Substitutions in a minibinder against an anticodon-binding domain-containing protein

The target was an anticodon-binding domain-containing protein from Candidatus Roizmanbacteria.

Target sequence: MGIIVEKLHDEKGIIWPESVAPFQVHLVGLDLKDEEINSKANKVYKVLQENNIEVLFDDRTDATAGNKFSDADLIGIPVRLVVSKRTGEKVEYKKRNEKNSNLYNLDEIISKIKDQKSKPS

Starting binder sequence: GKSPKSFNFRIKNGPKSPYKQFLDLGERLAAIIKSLGDERAYREFYRRFKKAKRKAKSKNSISIREIIEIARAARRIIREAAANQ

Modelled complex:
């Protein structure tokens, strides 16, 4: 009897089921040497914490965007958020096992995260 | 200088401290690896995790780099288990 391992990883890293993930959100800040962007990323982090969302915040200023995305896929937290110059007033949202990302307001993102956790179906 | 100028890796105001969140991640990875049935791989992973625990405890902190390191070890073990199936 074998363990089905494929559901727990892909070539890029670990894929946590949302029910057992050690964090709900992986927040990636890009362009963080820009004080305006840094402030926005920290505000997003603070608001997520205020909503009792477990967040791993990658606030390194010495890592490239590619390094941060590769590390996010390696760690495999179910939801990735990105704050950058390109996101403007919105935040980029992507699920670990999906190809596409979307831009949403932070309130929309919080609703999505809480809905996924509270809805068994 | 306020919080924005202090650019260390932070896990703040979650249900657990950064060290406890690291412990939780490591124990859950260990449980996944244990479920694979390879006792040798489980012992190797747990040894690495214990070493990282001692280092993190002595520093009273944890960095994303330490999280990345144990995640890499877990990924390698999970991949090898999949290849052997």
């Amino acid at each position: 009897m074998g363990i089905i391992v494929e559901k727990l990883h892909d070539e890029k890293g670990i894929i946590w089921p949302e029910s057992v993930a050690p964090f709900q959100v992986h927040l990636v800040g890009l362009d963080l040497k820009d004080e305006e962007i840094n402030s926005k990323a920290n505000k997003v982090y603070k608001v997520l914490q205020e909503n009792n969302i477990e967040v791993l915040f990658d606030d390194r200023t010495d890592a490239t965007a590619g390094n941060k995305f590769s590390d996010a896929d390696l760690i495999g937290i179910p939801v990735r958020l990105v704050v950058s110059k390109r996101t403007g007033e919105k935040v980029e949202y992507k699920k670990r096992n999906e190809k596409n990302s979307n831009l949403y307001n932070l309130d929309e993102i919080i609703s999505k995260i809480k809905d996924q956790k509270s809805k068994p179906s | 200088g306020k919080s924005p100028k202090s650019f260390n890796f932070r896990i703040k105001n979650g249900p657990k401290s950064p060290y406890k969140q690291f412990l939780d991640l490591g124990e859950r990875l260990a449980a996944i690896i244990k479920s694979l049935g390879d006792e040798r791989a489980y012992r190797e992973f747990y040894r690495r995790f214990k070493k990282a625990k001692r280092k993190a405890k002595s520093k009273n902190s944890i960095s994303i780099r330490e999280i990345i390191e144990i995640a890499r070890a877990a990924r390698r073990i999970i991949r090898e288990a999949a290849a052997n199936q």

Every structure and binding outcome described here was predicted by computation, not measured.

Trial 1. I32A+I68H changed two isoleucines of the starting design, the first template. I32 in helix 2 lay against target L8 and W16, and I68 in helix 4 against target D71 and L74. The prediction was that the pair weakened binding. The variant had no reliable placement on the target. Both substitutions removed aliphatic bulk from the interface, so either could have contributed.

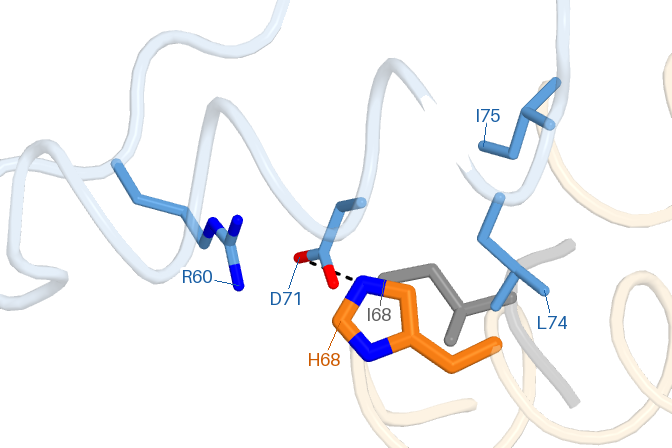
I68H near target R60, D71, L74 and I75, with the old side chain gray, the new one orange and target residues blue. The close-ups each come from a single predicted structure, whose polar contacts are dashed; only those that persist from model to model count as bonds in the text.

Trial 2. The binder was changed by I68H alone, at the position touching target D71 and L74. What followed for predicted binding was impairment. Again no dependable pose emerged, so histidine was enough to do harm. Its flat, polar ring probably fitted poorly where a branched aliphatic side chain had been.

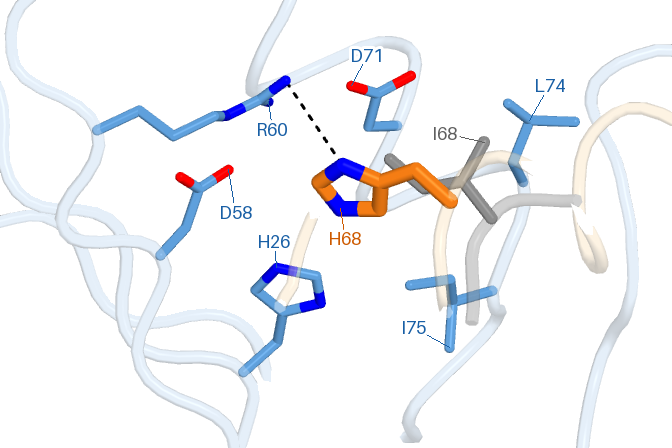
I68H with target H26, D58, R60, D71, L74 and I75.

Trial 3. F9L+L29K combined a helix 1 position that had no regular target contact with a helix 2 leucine resting on target W16. The pair made the binder a worse predicted partner for the target. Its pose was uncertain. A charge at a hydrophobic contact may have been costly, although F9L could also have disturbed the binder's fold.

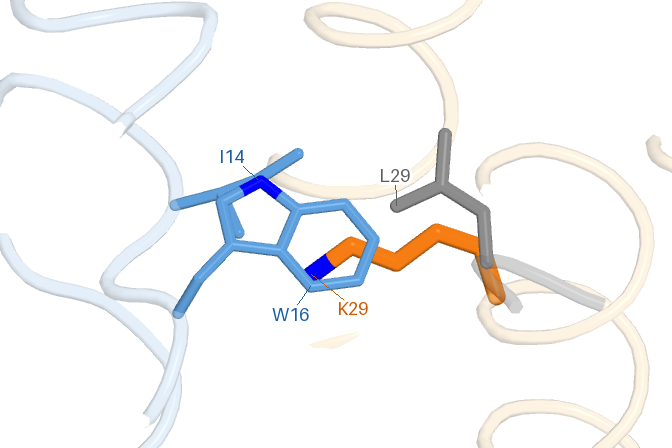
L29K near target I14 and W16, with the variant laid onto the earlier design's pose.

Trial 4. R65Q+I68H altered two helix 4 residues: R65, which formed a salt bridge with target D62 but lay near the like charge of target R60, and I68, beside target D71 and L74. With this pair, predicted binding weakened. The binder could not be placed with confidence. Removing the charge at position 65 evidently did not compensate for the histidine.

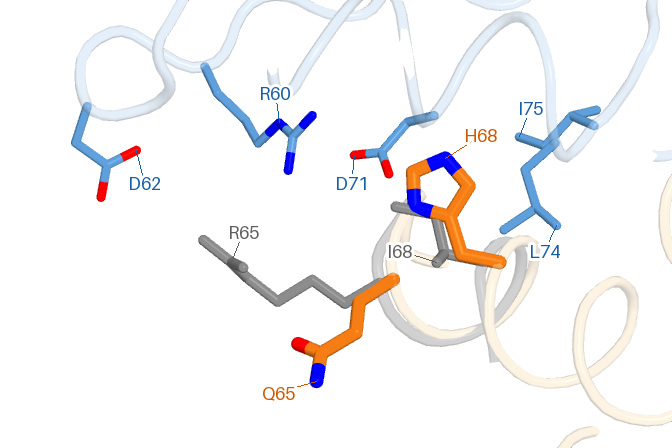
I68H and R65Q with target R60, D62, D71, L74 and I75.

Trial 5. N8Q+I32V+R65H changed N8 in helix 1, which had no lasting target contact, I32, against target L8 and W16, and R65, near target R60 and D62. Following these substitutions, the target was predicted to be bound about as well as by the template. Q8 and V32 made no consistent contact, and H65 only grazed target R60. Neither the I32 contacts nor the salt bridge seemed indispensable, though opposing effects may have cancelled. The template was kept.

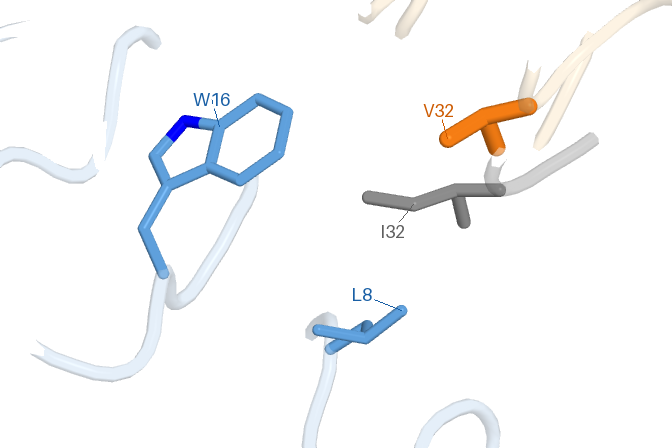
I32V with target L8 and W16.

Trial 6. R28F replaced a helix 2 arginine that lay along target W16 and V20 and hydrogen-bonded to the backbone of target V20 and A21. The bottom line was essentially unaffected binding in the prediction. F28 touched only target W16, and the pose shifted. Binder L25 gained contact with that tryptophan, while binder I67 and R75 lost target I75 and G13, respectively. Hydrophobic contact may have offset the lost hydrogen bonds. The substitution was not retained.

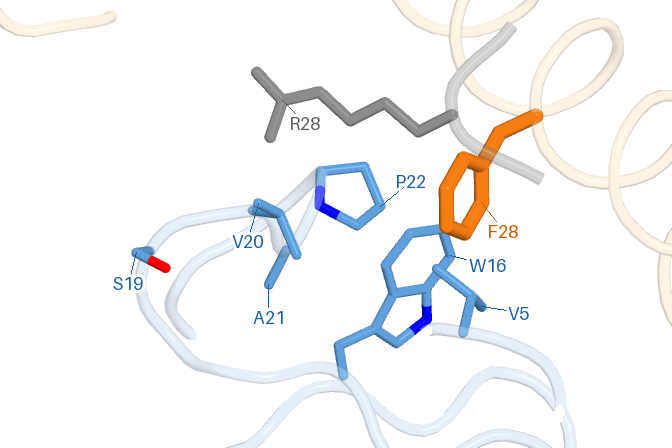
R28F with target V5, W16, S19, V20, A21 and P22.

Trial 7. I11V+I78Q changed I11 in helix 1, which made no regular target contact, and I78 in helix 4, which leaned on target H9. The pair was expected to weaken binding. No trustworthy pose was found. A polar amide may have suited the histidine ring less than isoleucine did, but an effect of I11V within the binder could not be excluded.

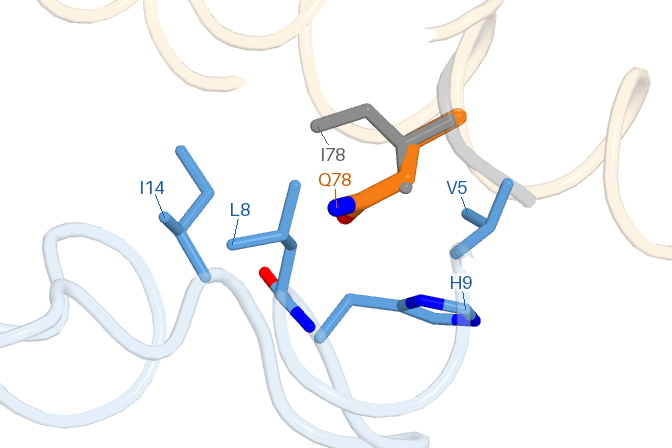
I78Q near target V5, L8, H9 and I14, with the variant laid onto the earlier design's pose.

Trial 8. The binder was changed by K12Q+I64T. K12 in helix 1 had no consistent target contact, while I64 in helix 4 sat against target D58 and R60. The computed consequence was impaired binding. The variant's placement was unresolved. Threonine was perhaps too short and polar to cover this surface, though it was not tested alone.

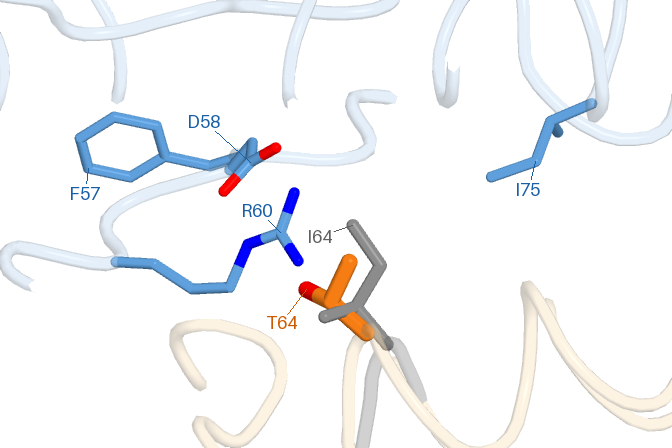
I64T with target F57, D58, R60 and I75.

Trial 9. G14R+R28K+I64M changed a loop glycine without regular target contact, the arginine at target W16, V20 and A21, and the isoleucine at target D58 and R60. Together they made the binder a far better predicted partner, and this design became the template. In a shifted pose, M64 kept the old contacts and also reached target L56. K28 retained target W16 and V20 and the backbone hydrogen bond to V20, while R14 made no steady contact. Binder R65 lost both its salt bridge and its proximity to target R60. Methionine's flexible reach was a plausible benefit, but no single substitution could be credited.

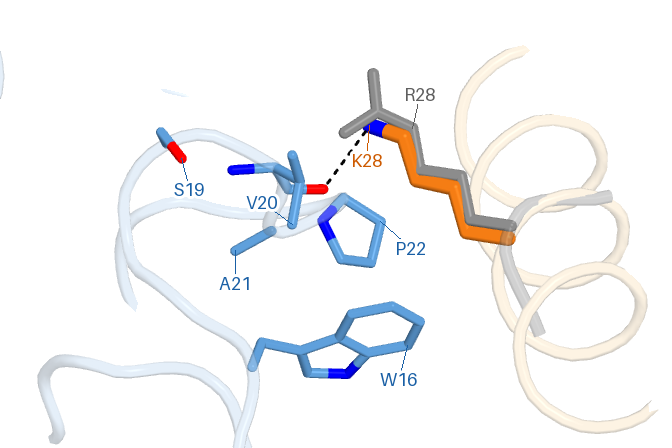
R28K with target W16, S19, V20, A21 and P22.

Trial 10. I67L replaced a helix 4 residue that contacted target L56 and I75 in the new template. With it, modelled binding weakened. L67 only brushed target L56, and the pose moved. Binder K28 lost its hydrogen bond to target V20, although binder P15 gained contact with target Q49. Since the two side chains are isomers, branching position probably mattered here.

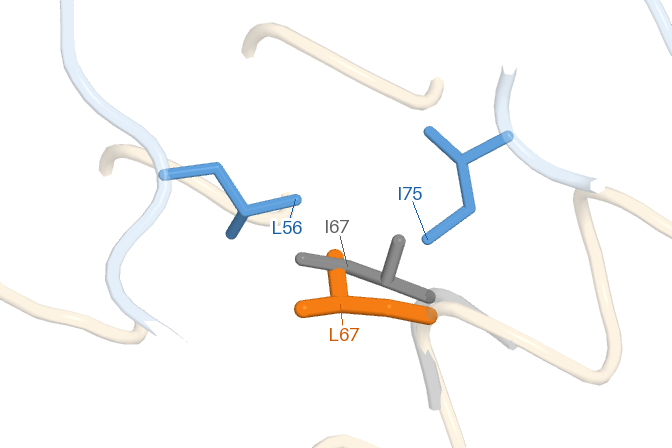
I67L with target L56 and I75.

Trial 11. L25I altered a helix 2 leucine lying against target W16 and P22. Following this substitution, the target was predicted to be bound far worse than by the template. I25 kept target P22 but exchanged W16 for F23. That exchange hardly explained so large a loss. Branching close to the backbone may have strained the helix or its fit.

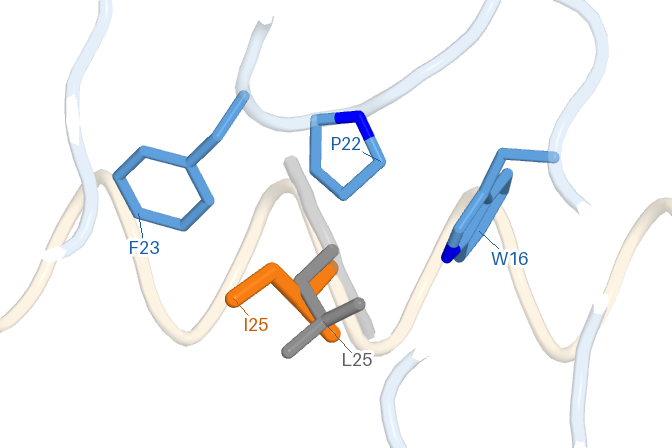
L25I with target W16, P22 and F23.

Trial 12. A71V enlarged a helix 4 alanine facing target L74 and I75. The bottom line was improved predicted binding, and the variant became the template. V71 had the same partners, and its extra methyl groups probably filled the hydrophobic space more fully. Binder P15 gained target Q49, and binder R75 moved its backbone hydrogen bond from target K12 to E11. Binder L29 lost target I14, and binder R79 lost its hydrogen bond to target E11.

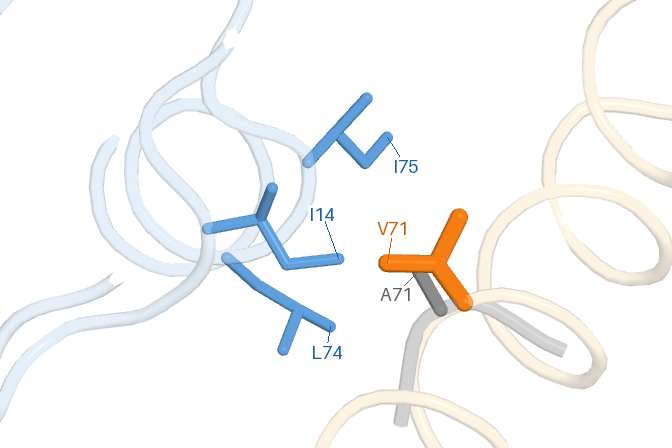
A71V with target I14, L74 and I75.

Trial 13. I68V+R75Y changed two helix 4 residues. I68 touched target D71, while R75 touched target G13 and L74 and hydrogen-bonded to the backbone of target E11. The prediction was that the pair strengthened binding, and it was carried into the template. V68 still met target D71. Y75 kept the arginine's partners and added target H9, I14 and a hydrogen bond to the backbone of target D10. A ring with a hydroxyl seemed well suited to this loop's nonpolar surface and exposed backbone, although its contribution was not isolated.

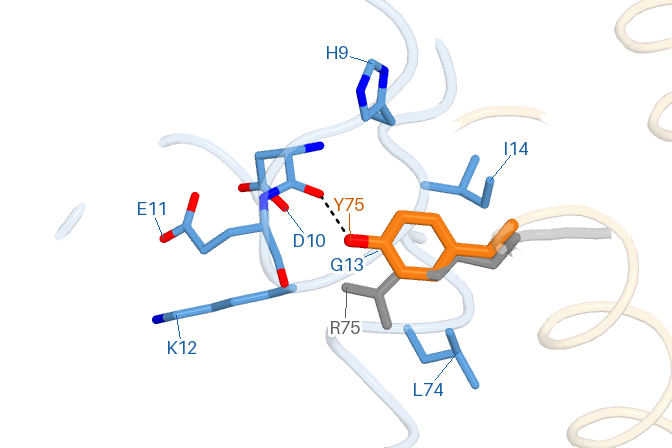
R75Y with target H9, D10, E11, K12, G13, I14 and L74.

Trial 14. The binder was changed by S17R+R65E, at a loop position and a helix 4 position that both lacked steady target contact in the template. What followed was no net effect on predicted binding. R17 touched target L56, hydrogen-bonded to the backbone of target F57 and formed a salt bridge with target D59. E65 paired with target R60, and binder L25 gained target W16. However, binder K28 lost target V20 and P22, and binder I67 lost target L56. These losses may have offset the gains, and the pair was not kept.

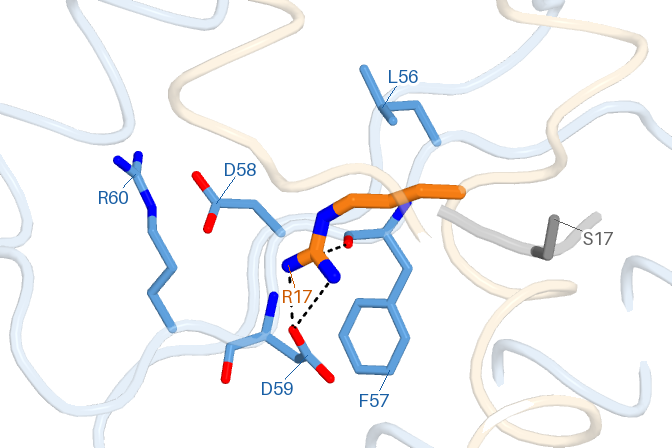
S17R near target L56, F57, D58, D59 and R60, with the old binder laid onto the new pose.

Trial 15. N13Y+K28Q+L36W changed N13 in helix 1, which grazed target N52, and two helix 2 residues. K28 lay against target W16, V20 and P22 with a hydrogen bond to the V20 backbone, and L36 touched target V5. The combination made the binder a poorer predicted partner. Y13 settled against target N52, but Q28 kept only target W16 and W36 scarcely reached target V5. Binder I67 also lost target I75. Since R28F had lost similar contacts without a net cost, K28Q could not simply be blamed.

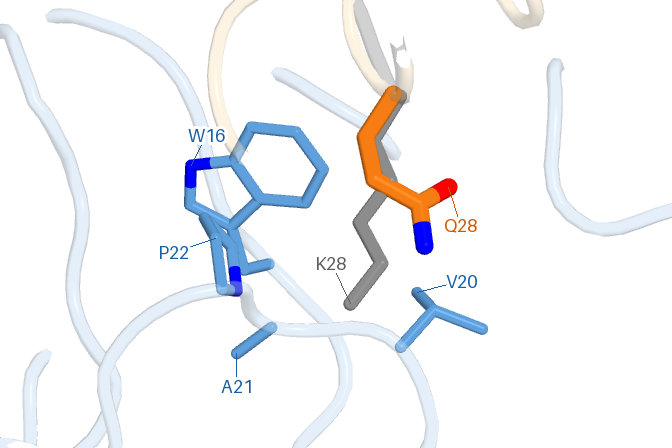
K28Q with target W16, V20, A21 and P22.

Trial 16. P18Y+I32L+A82L changed P18 in helix 2, which had no regular target contact, I32, against target L8 and W16, and A82 in helix 4, at the edge of target H9. With these substitutions, computed binding weakened. Y18 met target F23, L56 and F57 and hydrogen-bonded to the backbone of target V55 and F57. L32 traded target W16 for V5, and L82 skimmed target V5 and H9. The pose shifted, separating binder I67, Y75 and I78 from target I75, I14 and H9, respectively. The new contacts apparently came at the expense of helix 4's fit.

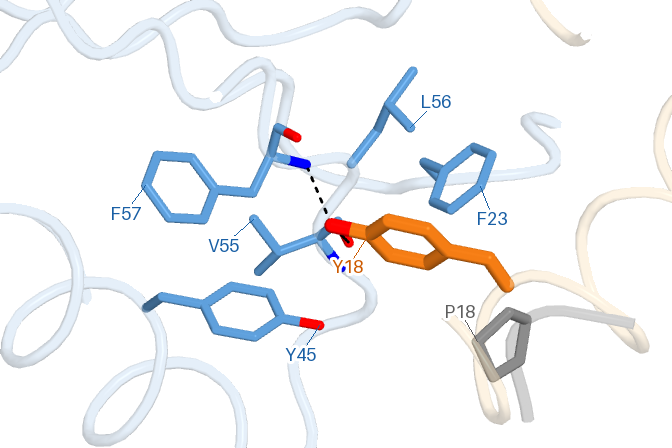
P18Y with target F23, Y45, V55, L56 and F57.

Trial 17. L29S replaced the helix 2 leucine resting on target W16. Following it, the target was predicted to be bound worse than by the template. S29 hardly reached the tryptophan. Together with the earlier variant containing L29K, this suggested that the position needed a sizeable nonpolar side chain.

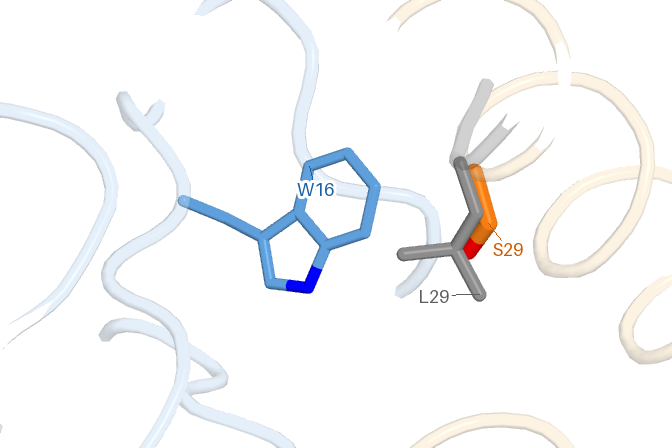
L29S with target W16.

Trial 18. K16R+L25M changed a loop lysine that touched target E54 and shared a backbone hydrogen bond with it, and the leucine against target P22. The bottom line was largely unaffected binding in the model. R16 kept its contacts and added a salt bridge with target E54 and a hydrogen bond to the backbone of target P22. M25 stayed on target P22. Binder P15 gained target E54, while binder K28 lost its packing against target V20 and P22. Gains and losses may have balanced, and the template stayed.

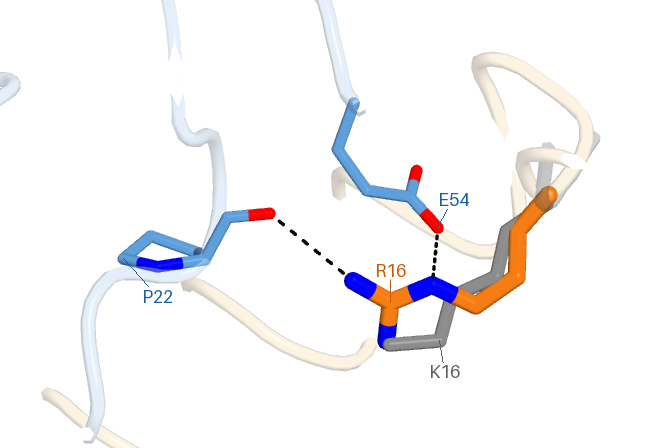
K16R with target P22 and E54.

The best design was the one from trial 13, carrying G14R+R28K+I64M+I68V+A71V+R75Y. It had a confidently modelled interface and was predicted to bind far better than the start.

Final binder sequence: GKSPKSFNFRIKNRPKSPYKQFLDLGEKLAAIIKSLGDERAYREFYRRFKKAKRKAKSKNSISMREIVEIVRAAYRIIREAAANQ

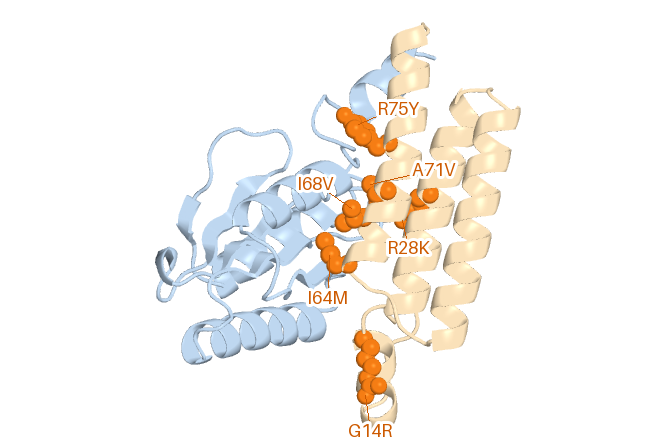
The final complex, with the target pale blue, the binder pale orange and side chains that differ from the start as orange spheres.

The predictions favored a largely nonpolar face formed by binder helices 2 and 4. On helix 4, they favored isoleucine at 67 against target L56 and I75, and valine at 71 against target L74 and I75. As parts of combinations, they also favored methionine at 64 across target L56, D58 and R60, valine at 68 by target D71, and tyrosine at 75 against the target's H9 to I14 loop. Binder I78 covered target H9.

On helix 2, the predictions favored leucine at 29 on target W16 and leucine at 25 on target P22, with methionine tolerated at 25 alongside K16R. Lysine at 28 offered both a nonpolar stem and a hydrogen bond to the target V20 backbone, though phenylalanine had matched the original arginine. Binder I32 and L36 extended this face to target L8 and V5.

The predictions disfavored L25I most strongly, and also I67L, I68H and L29S. Polar residues at binder positions 64 and 78 were suspect, though tested only in combinations. Added salt bridges and aromatic contacts at the margins brought no predicted gain in variants that also lost existing contacts, so the predictions favored refining the central fit while keeping both helices seated.